# Substitutions in a minibinder against a cyanobacterial thioredoxin-like protein

A lone histidine sat in the loop between a β-strand and a helix, the two main features of the site on this thioredoxin-like fold domain-containing protein from Cyanophyceae. The starting design, a 79-residue minibinder, paired its fourth strand with the target's strand and laid its first helix against the target's helix. All structures and binding effects were computed rather than measured, and may be mistaken.

Target sequence: MDAMPILKETDHTRGSLSAALLMMTYGTYQCPYSEQAHKTTQKLCQSLGDQFCFVFRHFPQPDIYPQSRKAAETAEAAGSQGKFWEMHDKLFDNTDKLDDASLVEYADELGLDVPQFLHELGYHLHASRIQSDIDSAKQYGVKKSPTFFISVRHQGTEKLETLVQQILTVALKNAG

Starting design: MKYILIITLRAIKAIKKSNKNHTITILSVDIDEKKNKGTIKVKVKNKDDDDKERYLSITFRVITDKNGDRWLIITITEY

Computed backbone of the complex, before any changes:
Amino acid sequence: MDAMPILKETDHTRGSLSAALLMMTYGTYQCPYSEQAHKTTQKLCQSLGDQFCFVFRHFPQPDIYPQSRKAAETAEAAGSQGKFWEMHDKLFDNTDKLDDASLVEYADELGLDVPQFLHELGYHLHASRIQSDIDSAKQYGVKKSPTFFISVRHQGTEKLETLVQQILTVALKNAG
Amino acid sequence: MKYILIITLRAIKAIKKSNKNHTITILSVDIDEKKNKGTIKVKVKNKDDDDKERYLSITFRVITDKNGDRWLIITITEY
Repeated sequence: MDAMPILKETDHTRGSLSAALLMMTYGTYQCPYSEQAHKTTQKLCQSLGDQFCFVFRHFPQPDIYPQSRKAAETAEAAGSQGKFWEMHDKLFDNTDKLDDASLVEYADELGLDVPQFLHELGYHLHASRIQSDIDSAKQYGVKKSPTFFISVRHQGTEKLETLVQQILTVALKNAG
Repeated sequence: MKYILIITLRAIKAIKKSNKNHTITILSVDIDEKKNKGTIKVKVKNKDDDDKERYLSITFRVITDKNGDRWLIITITEY
């Protein structure tokens, strides 16, 4: 029974791995539902502070979203220079501007080594890493973006219902 | 202990709270106390667009890890 995907050393994590709540999202940078999930996840992170850990895994859908694979590669290329989350946020803040020129502009704005960034995109150096996320998505039954896997370490009962309500607000309100 | 029942009922209450832009319809609720598992299936519609429907499955499970720590696992998928 695989209720929760196993966290890997190569996963991109934001927040503390000792946090009481870990949310893993399989997402697509061009998907409007993934974009809304990103916005509401940021609000949940602000609300929970150091009790929230976020993991993002790629689930590009190039047949539906033609720029989604390159956007995922862009995040990984930025990640090789230590700027994964900064690029992740830029991509979701600019889902209508994911053309090649815009991606170069984001890399430059983040202070990346642009020649190295372009090299990694041109040679698809992160395709295998992204494919690993896609394979894990299929293993855990992910068919559409976004899909959420959340674990909550339970210490008591008095705040559990409020926490569940906050999680459902992220997921269900993102459905619109 | 009936944590899964309490959690699932609270989730139903949270789902029934108004979403100004969307109608959320509960299609099924399955609670398996022996497996500590609850599943709620919902249809989410944009109130102004009858053709934009999503079908979501929300699954709650209570598990104990190898260190004896108890976890609530929540999976939210479109089906």

Each trial altered the parent, meaning the best binder design so far, and was compared with it.

1. Introduced into the binder, Val42→Ala/Trp71→Met/Ile73→Ala/Ile76→Met gave a severely compromised predicted affinity. On strand 4, Trp71 had covered target Ser151, Val152 and Arg153, and Ile73 had met target Ala3, Met4 and Ser151. Neither replacement held a contact, and Met76 only grazed target Phe148 and Ala171. The binder shifted and lost three interstrand hydrogen bonds, suggesting that side-chain packing had helped keep the strands aligned. Position 42 held no contact before or after.

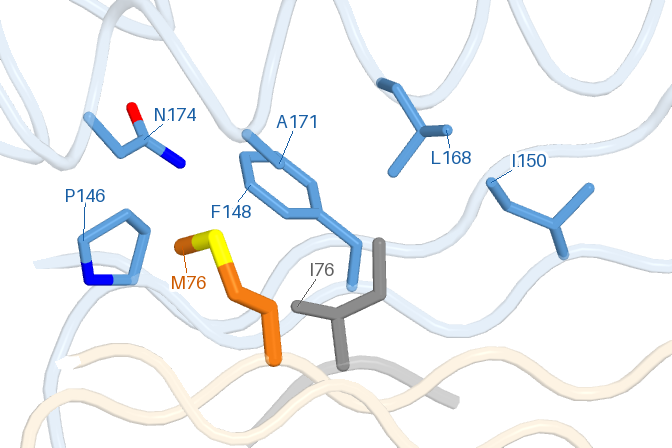
Ile76→Met near target Phe148 and Ala171, with the old side chain gray, the new one orange and target residues blue. The close-ups each come from a single predicted structure, whose polar contacts are dashed; the text goes by what most predictions agree on, which may be fewer bonds.

2. For binding to the target, Arg54→Leu/Phe60→Ile/Leu72→Pro/Ile74→Met was predicted to be very harmful. The variant could not be placed reliably. In the parent, the backbone of Leu72 had hydrogen-bonded to target Val152. Proline lacks an amide hydrogen and fits poorly within a strand, making it a plausible, though unisolated, cause.

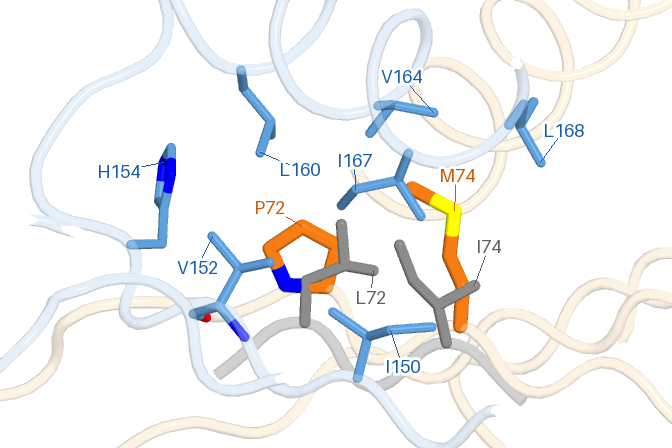
Ile74→Met and Leu72→Pro, laid onto the parent's pose, near target Ile150, Val152 and Ile167.

3. The Ile7→Val/Arg70→His/Ile74→Met/Glu78→Pro variant was expected to bind about as well as the parent, which was retained. Met74 kept the backbone bond to target Ile150 and the packing against Ile150 and Ile167, and also reached Leu168. Pro78 gave up a salt bridge to target Lys144 but touched Pro146, while Val7 drew back from target Leu160. His70 preserved the backbone bond to target His154. Gains and losses may have cancelled.

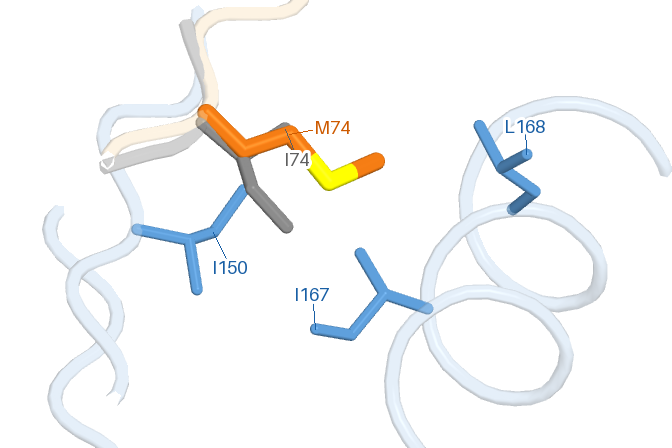
Ile74→Met beside target Ile150, Ile167 and Leu168.

4. Ala14→Gly/Arg61→Val/Ile73→Thr appeared highly detrimental to modelled binding. Gly14 scarcely reached target Gln165, Val61 lost target Ala3, and Thr73 lost target Ser151. The binder's Ile74 and Ile76 also stopped packing against target Ile150 and Phe148. Glycine in the helix and a smaller, more polar residue on strand 4 could each have loosened the fit.

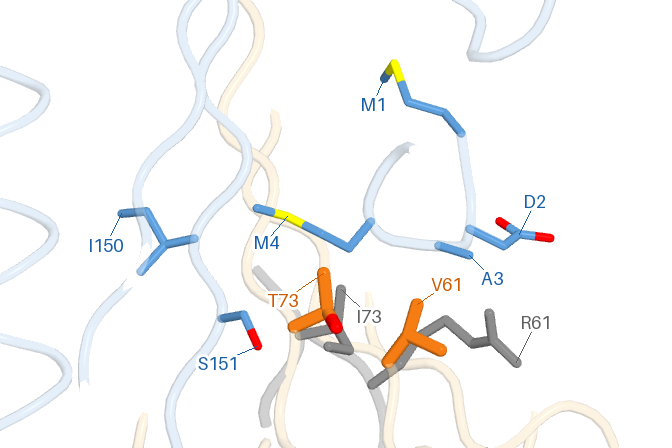
Ile73→Thr and Arg61→Val near target Ala3, Met4 and Ser151.

5. Tyr3→Trp/Phe60→Gly/Ile73→Leu/Ile74→Leu: a far worse binder, by prediction. No dependable arrangement of the complex emerged, so new contacts could not be assessed. Phe60, on strand 3, had rested against target Val164, and exchanging its ring for glycine may have destabilized the binder's own sheet.

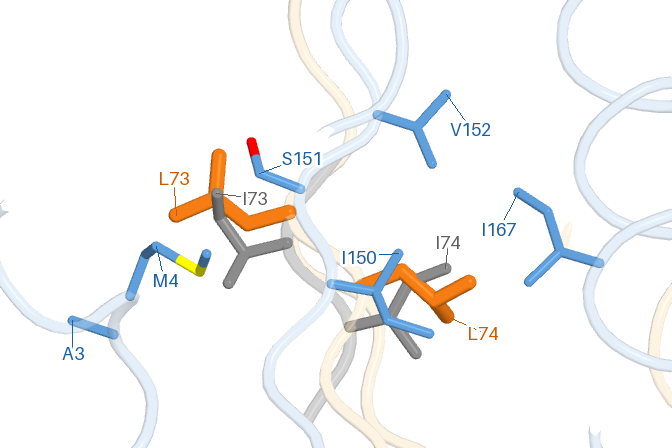
Ile74→Leu and Ile73→Leu with target Ile150, Ser151 and Ile167.

6. With Trp71→Val/Ile73→Trp/Thr75→Met swapped in, predicted binding ended up much like that of the parent, which stayed. Val71 surrendered most of the tryptophan's packing, but Trp73 held target Met4 and Ser151, and Met75 added target Thr147 to Phe149. The ring at position 71 thus seemed dispensable here, perhaps because larger neighbours compensated.

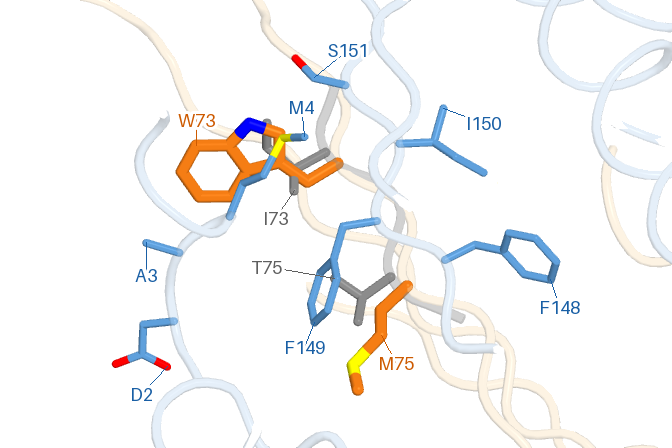
Ile73→Trp and Thr75→Met near target Met4, Phe149 and Ser151.

7. Once introduced, Arg54→Tyr/Trp71→Asp/Leu72→Lys lowered the computed affinity. The binder moved: Tyr54 left target Tyr33 for Leu172 and Ala175, Asp71 met target Gln155, and the backbone of Lys72 bonded to target His154 instead of Val152. Two charges in a formerly hydrophobic stretch may have disfavored the original strand register.

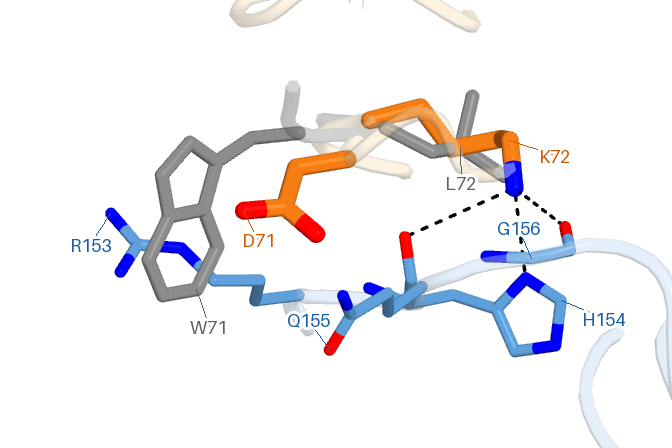
Leu72→Lys and Trp71→Asp near target Arg153 through Gly156, with the parent laid onto the new pose.

8. For predicted binding, Lys35→Glu/Thr75→Ile was beneficial, and the variant became the parent. Thr75 had touched only target Phe149; isoleucine also reached target Asp2 and Ala3, although binder Ile73 relinquished Ala3. A larger nonpolar side chain plausibly suited this gap between the aromatic ring and the target's amino terminus. Glu35, in a loop, made no lasting contact, but its contribution could not be excluded.

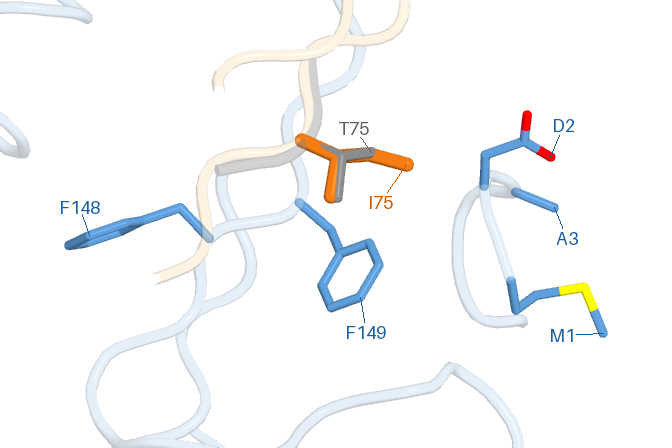
Thr75→Ile with target Asp2, Ala3 and Phe149.

9. The Tyr3→Asn/His22→Asp/Thr77→Ala variant was predicted to bind better and was carried forward. Ala77 kept target Thr147 and, along with binder Ile75, gained target Met1. However, Asn3 lost the tyrosine's contacts with target His154 and Thr157, and Asp22 lost the histidine's with target Lys173 and Asn174. The contacts did not readily explain the gain.

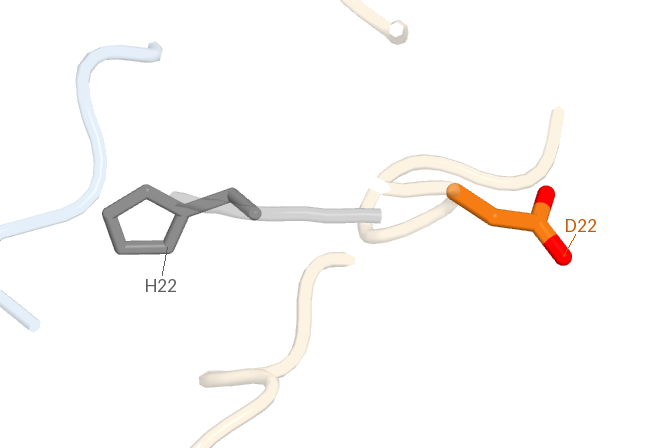
His22→Asp, with the parent laid onto the new pose and no target residue near enough to draw.

10. Lys45→Leu/Arg54→Ile/Arg61→Leu appeared detrimental to computed binding. Ile54 still lay against target Tyr33, and position 45 remained at the margin. Arg61, on strand 3, had by now formed a salt bridge with target Asp2, which leucine could not supply. That loss may have mattered, as may the withdrawal of binder Ile7 from target Leu160.

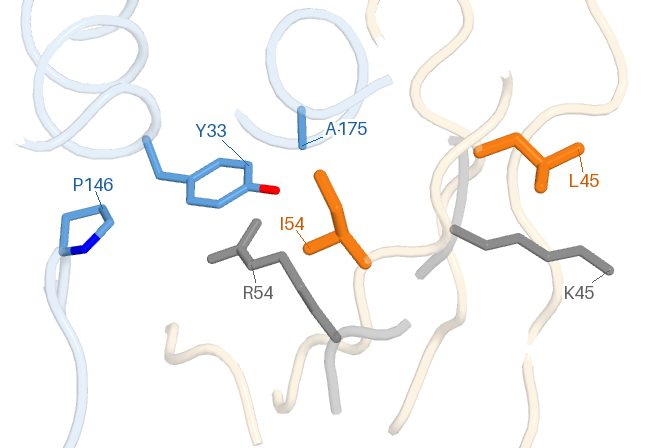
Arg54→Ile and Lys45→Leu with target Tyr33, Pro146 and Ala175.

11. Asn46→Gln/Arg54→Asn/Leu56→Val/Arg61→Gln: a worse binder in the prediction. Gln46 moved a hydrogen bond from the backbone of target Gly176 to that of Ala175, and the shorter Asn54 only brushed target Tyr33. Neutral Gln61 lost the salt bridge to target Asp2, and binder Ile75 and Ala77 released target Met1, again suggesting a looser hold on the amino terminus.

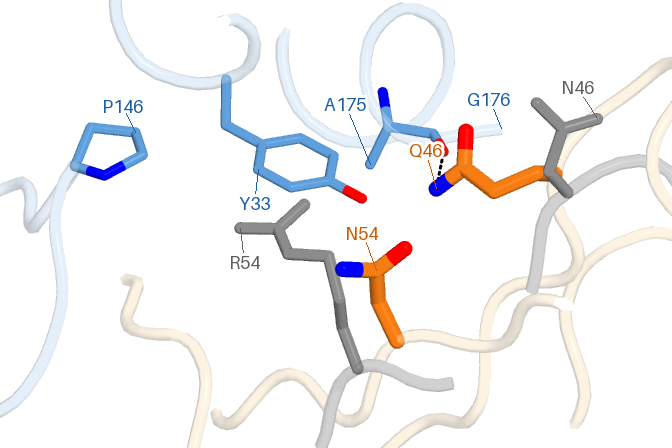
Arg54→Asn and Asn46→Gln with target Tyr33, Ala175 and Gly176.

12. Swapping in Ile74→Val/Ile76→Tyr left a binder expected to be weaker. Both backbone hydrogen bonds survived, but Val74, one carbon smaller, no longer packed against target Ile150. Tyr76 kept target Phe148 while trading Ala171 for Leu168. Strand pairing apparently needed the support of well-fitted side chains.

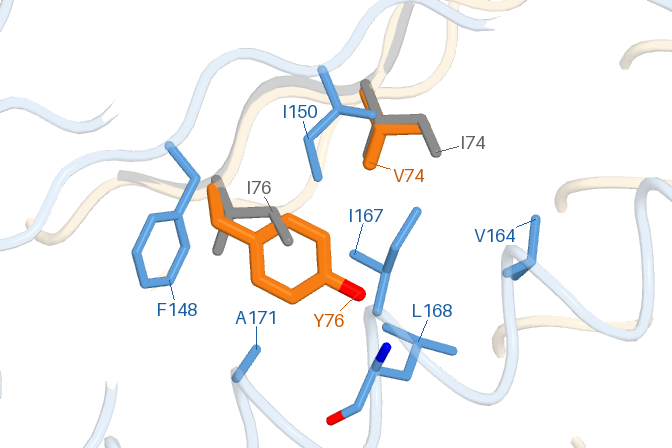
Ile76→Tyr and Ile74→Val among target Phe148, Ile150, Leu168 and Ala171.

13. Introduced together, Ala14→Gln/Ser18→Val/Val42→Ile/Ala77→Gly improved the predicted affinity, giving a new parent. On helix 1, Gln14 added a hydrogen bond to the backbone of target Glu161, and Val18 covered target Leu168, Thr169 and Leu172, where serine had held no contact. Ile42, on strand 2, also closed against target Leu172, while Gly77 shed packing. Fuller burial of the target helix's hydrophobic face probably outweighed that loss, though no substitution was tested alone.

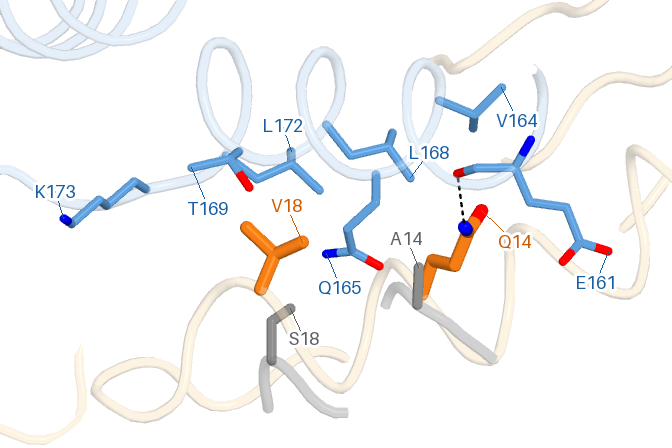
Ala14→Gln and Ser18→Val facing target Glu161, Gln165, Leu168 and Leu172.

14. Arg10→Ile/Asp22→Tyr/Ile74→Leu appeared to impair modelled binding. Leu74 reproduced the isoleucine's contacts, and Tyr22 spread across target Lys173 through Gly176. Ile10 still touched target Glu161 but could not form the arginine's salt bridge, and binder Gln14 lost its bond to that residue's backbone. The added contacts seemingly did not repay these polar losses.

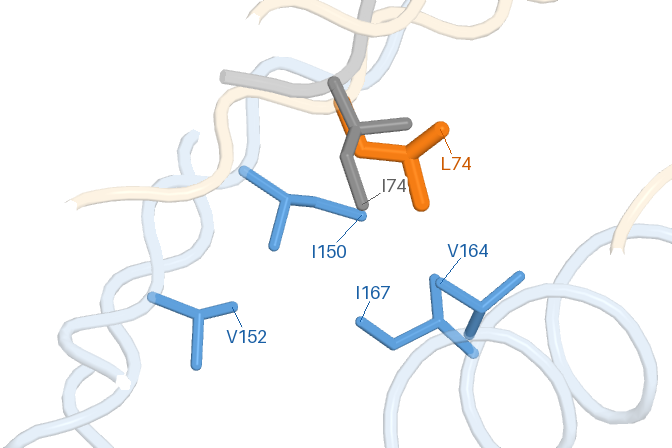
Ile74→Leu among target Ile150, Val152, Val164 and Ile167.

15. The Ala11→Val/Ile15→Val/Asp22→Ser/Ile75→Glu variant was predicted to bind far worse. Glu75 kept target Phe149 but lost Met1, Asp2 and Ala3, possibly because its carboxylate was repelled by Asp2. Val15 largely withdrew from target Leu168 and Leu172, and Ser22 lost the hydrogen bond to target Asn174, so the damage may have been shared.

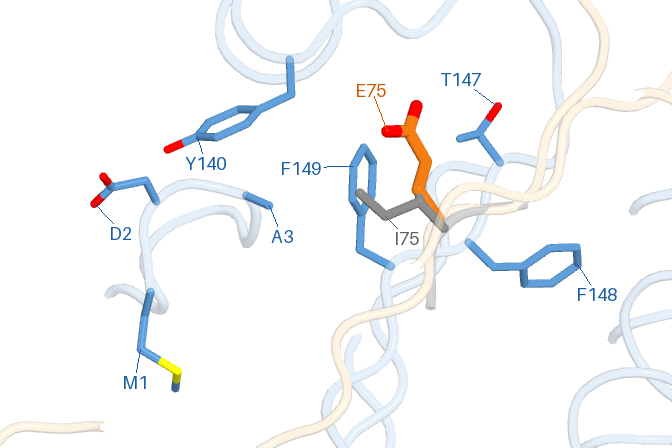
Ile75→Glu near target Met1, Asp2, Ala3 and Phe149.

The best design was that of trial 13, predicted to bind far better than the start. It carried Tyr3→Asn/Ala14→Gln/Ser18→Val/His22→Asp/Lys35→Glu/Val42→Ile/Thr75→Ile/Thr77→Gly.

Final design: MKNILIITLRAIKQIKKVNKNDTITILSVDIDEKENKGTIKIKVKNKDDDDKERYLSITFRVITDKNGDRWLIIIIGEY

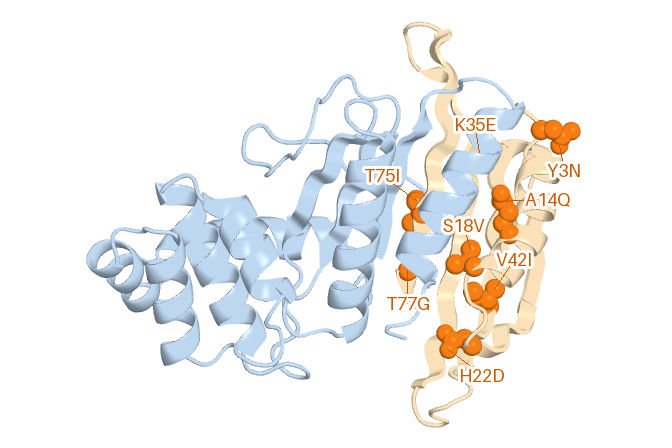
The final complex, with the target pale blue, the binder pale orange and side chains that differ from the start as orange spheres.

The predictions favored a binder whose positions 70, 72, 74 and 76 paired through the backbone with target His154, Val152, Ile150 and Phe148. The middle of that strand did best with hydrophobic side chains: leucine at 72, isoleucine or methionine at 74, isoleucine at 75 and 76, and bulk at 73. Aliphatic residues at binder positions 15, 18 and 42 suited the patch around target Leu168 and Leu172. At the rim, the favored polar partners were binder Arg10 and Gln14 for target Glu161, and binder Arg61 for target Asp2.

Because substitutions came in groups, the cautions remained inferences. The predictions disfavored variants with proline at binder position 72, charges at 71, 72 or 75, smaller residues at 73 or 74, glycine at 14 or 60, or neutral replacements for the arginines facing the target's acidic residues.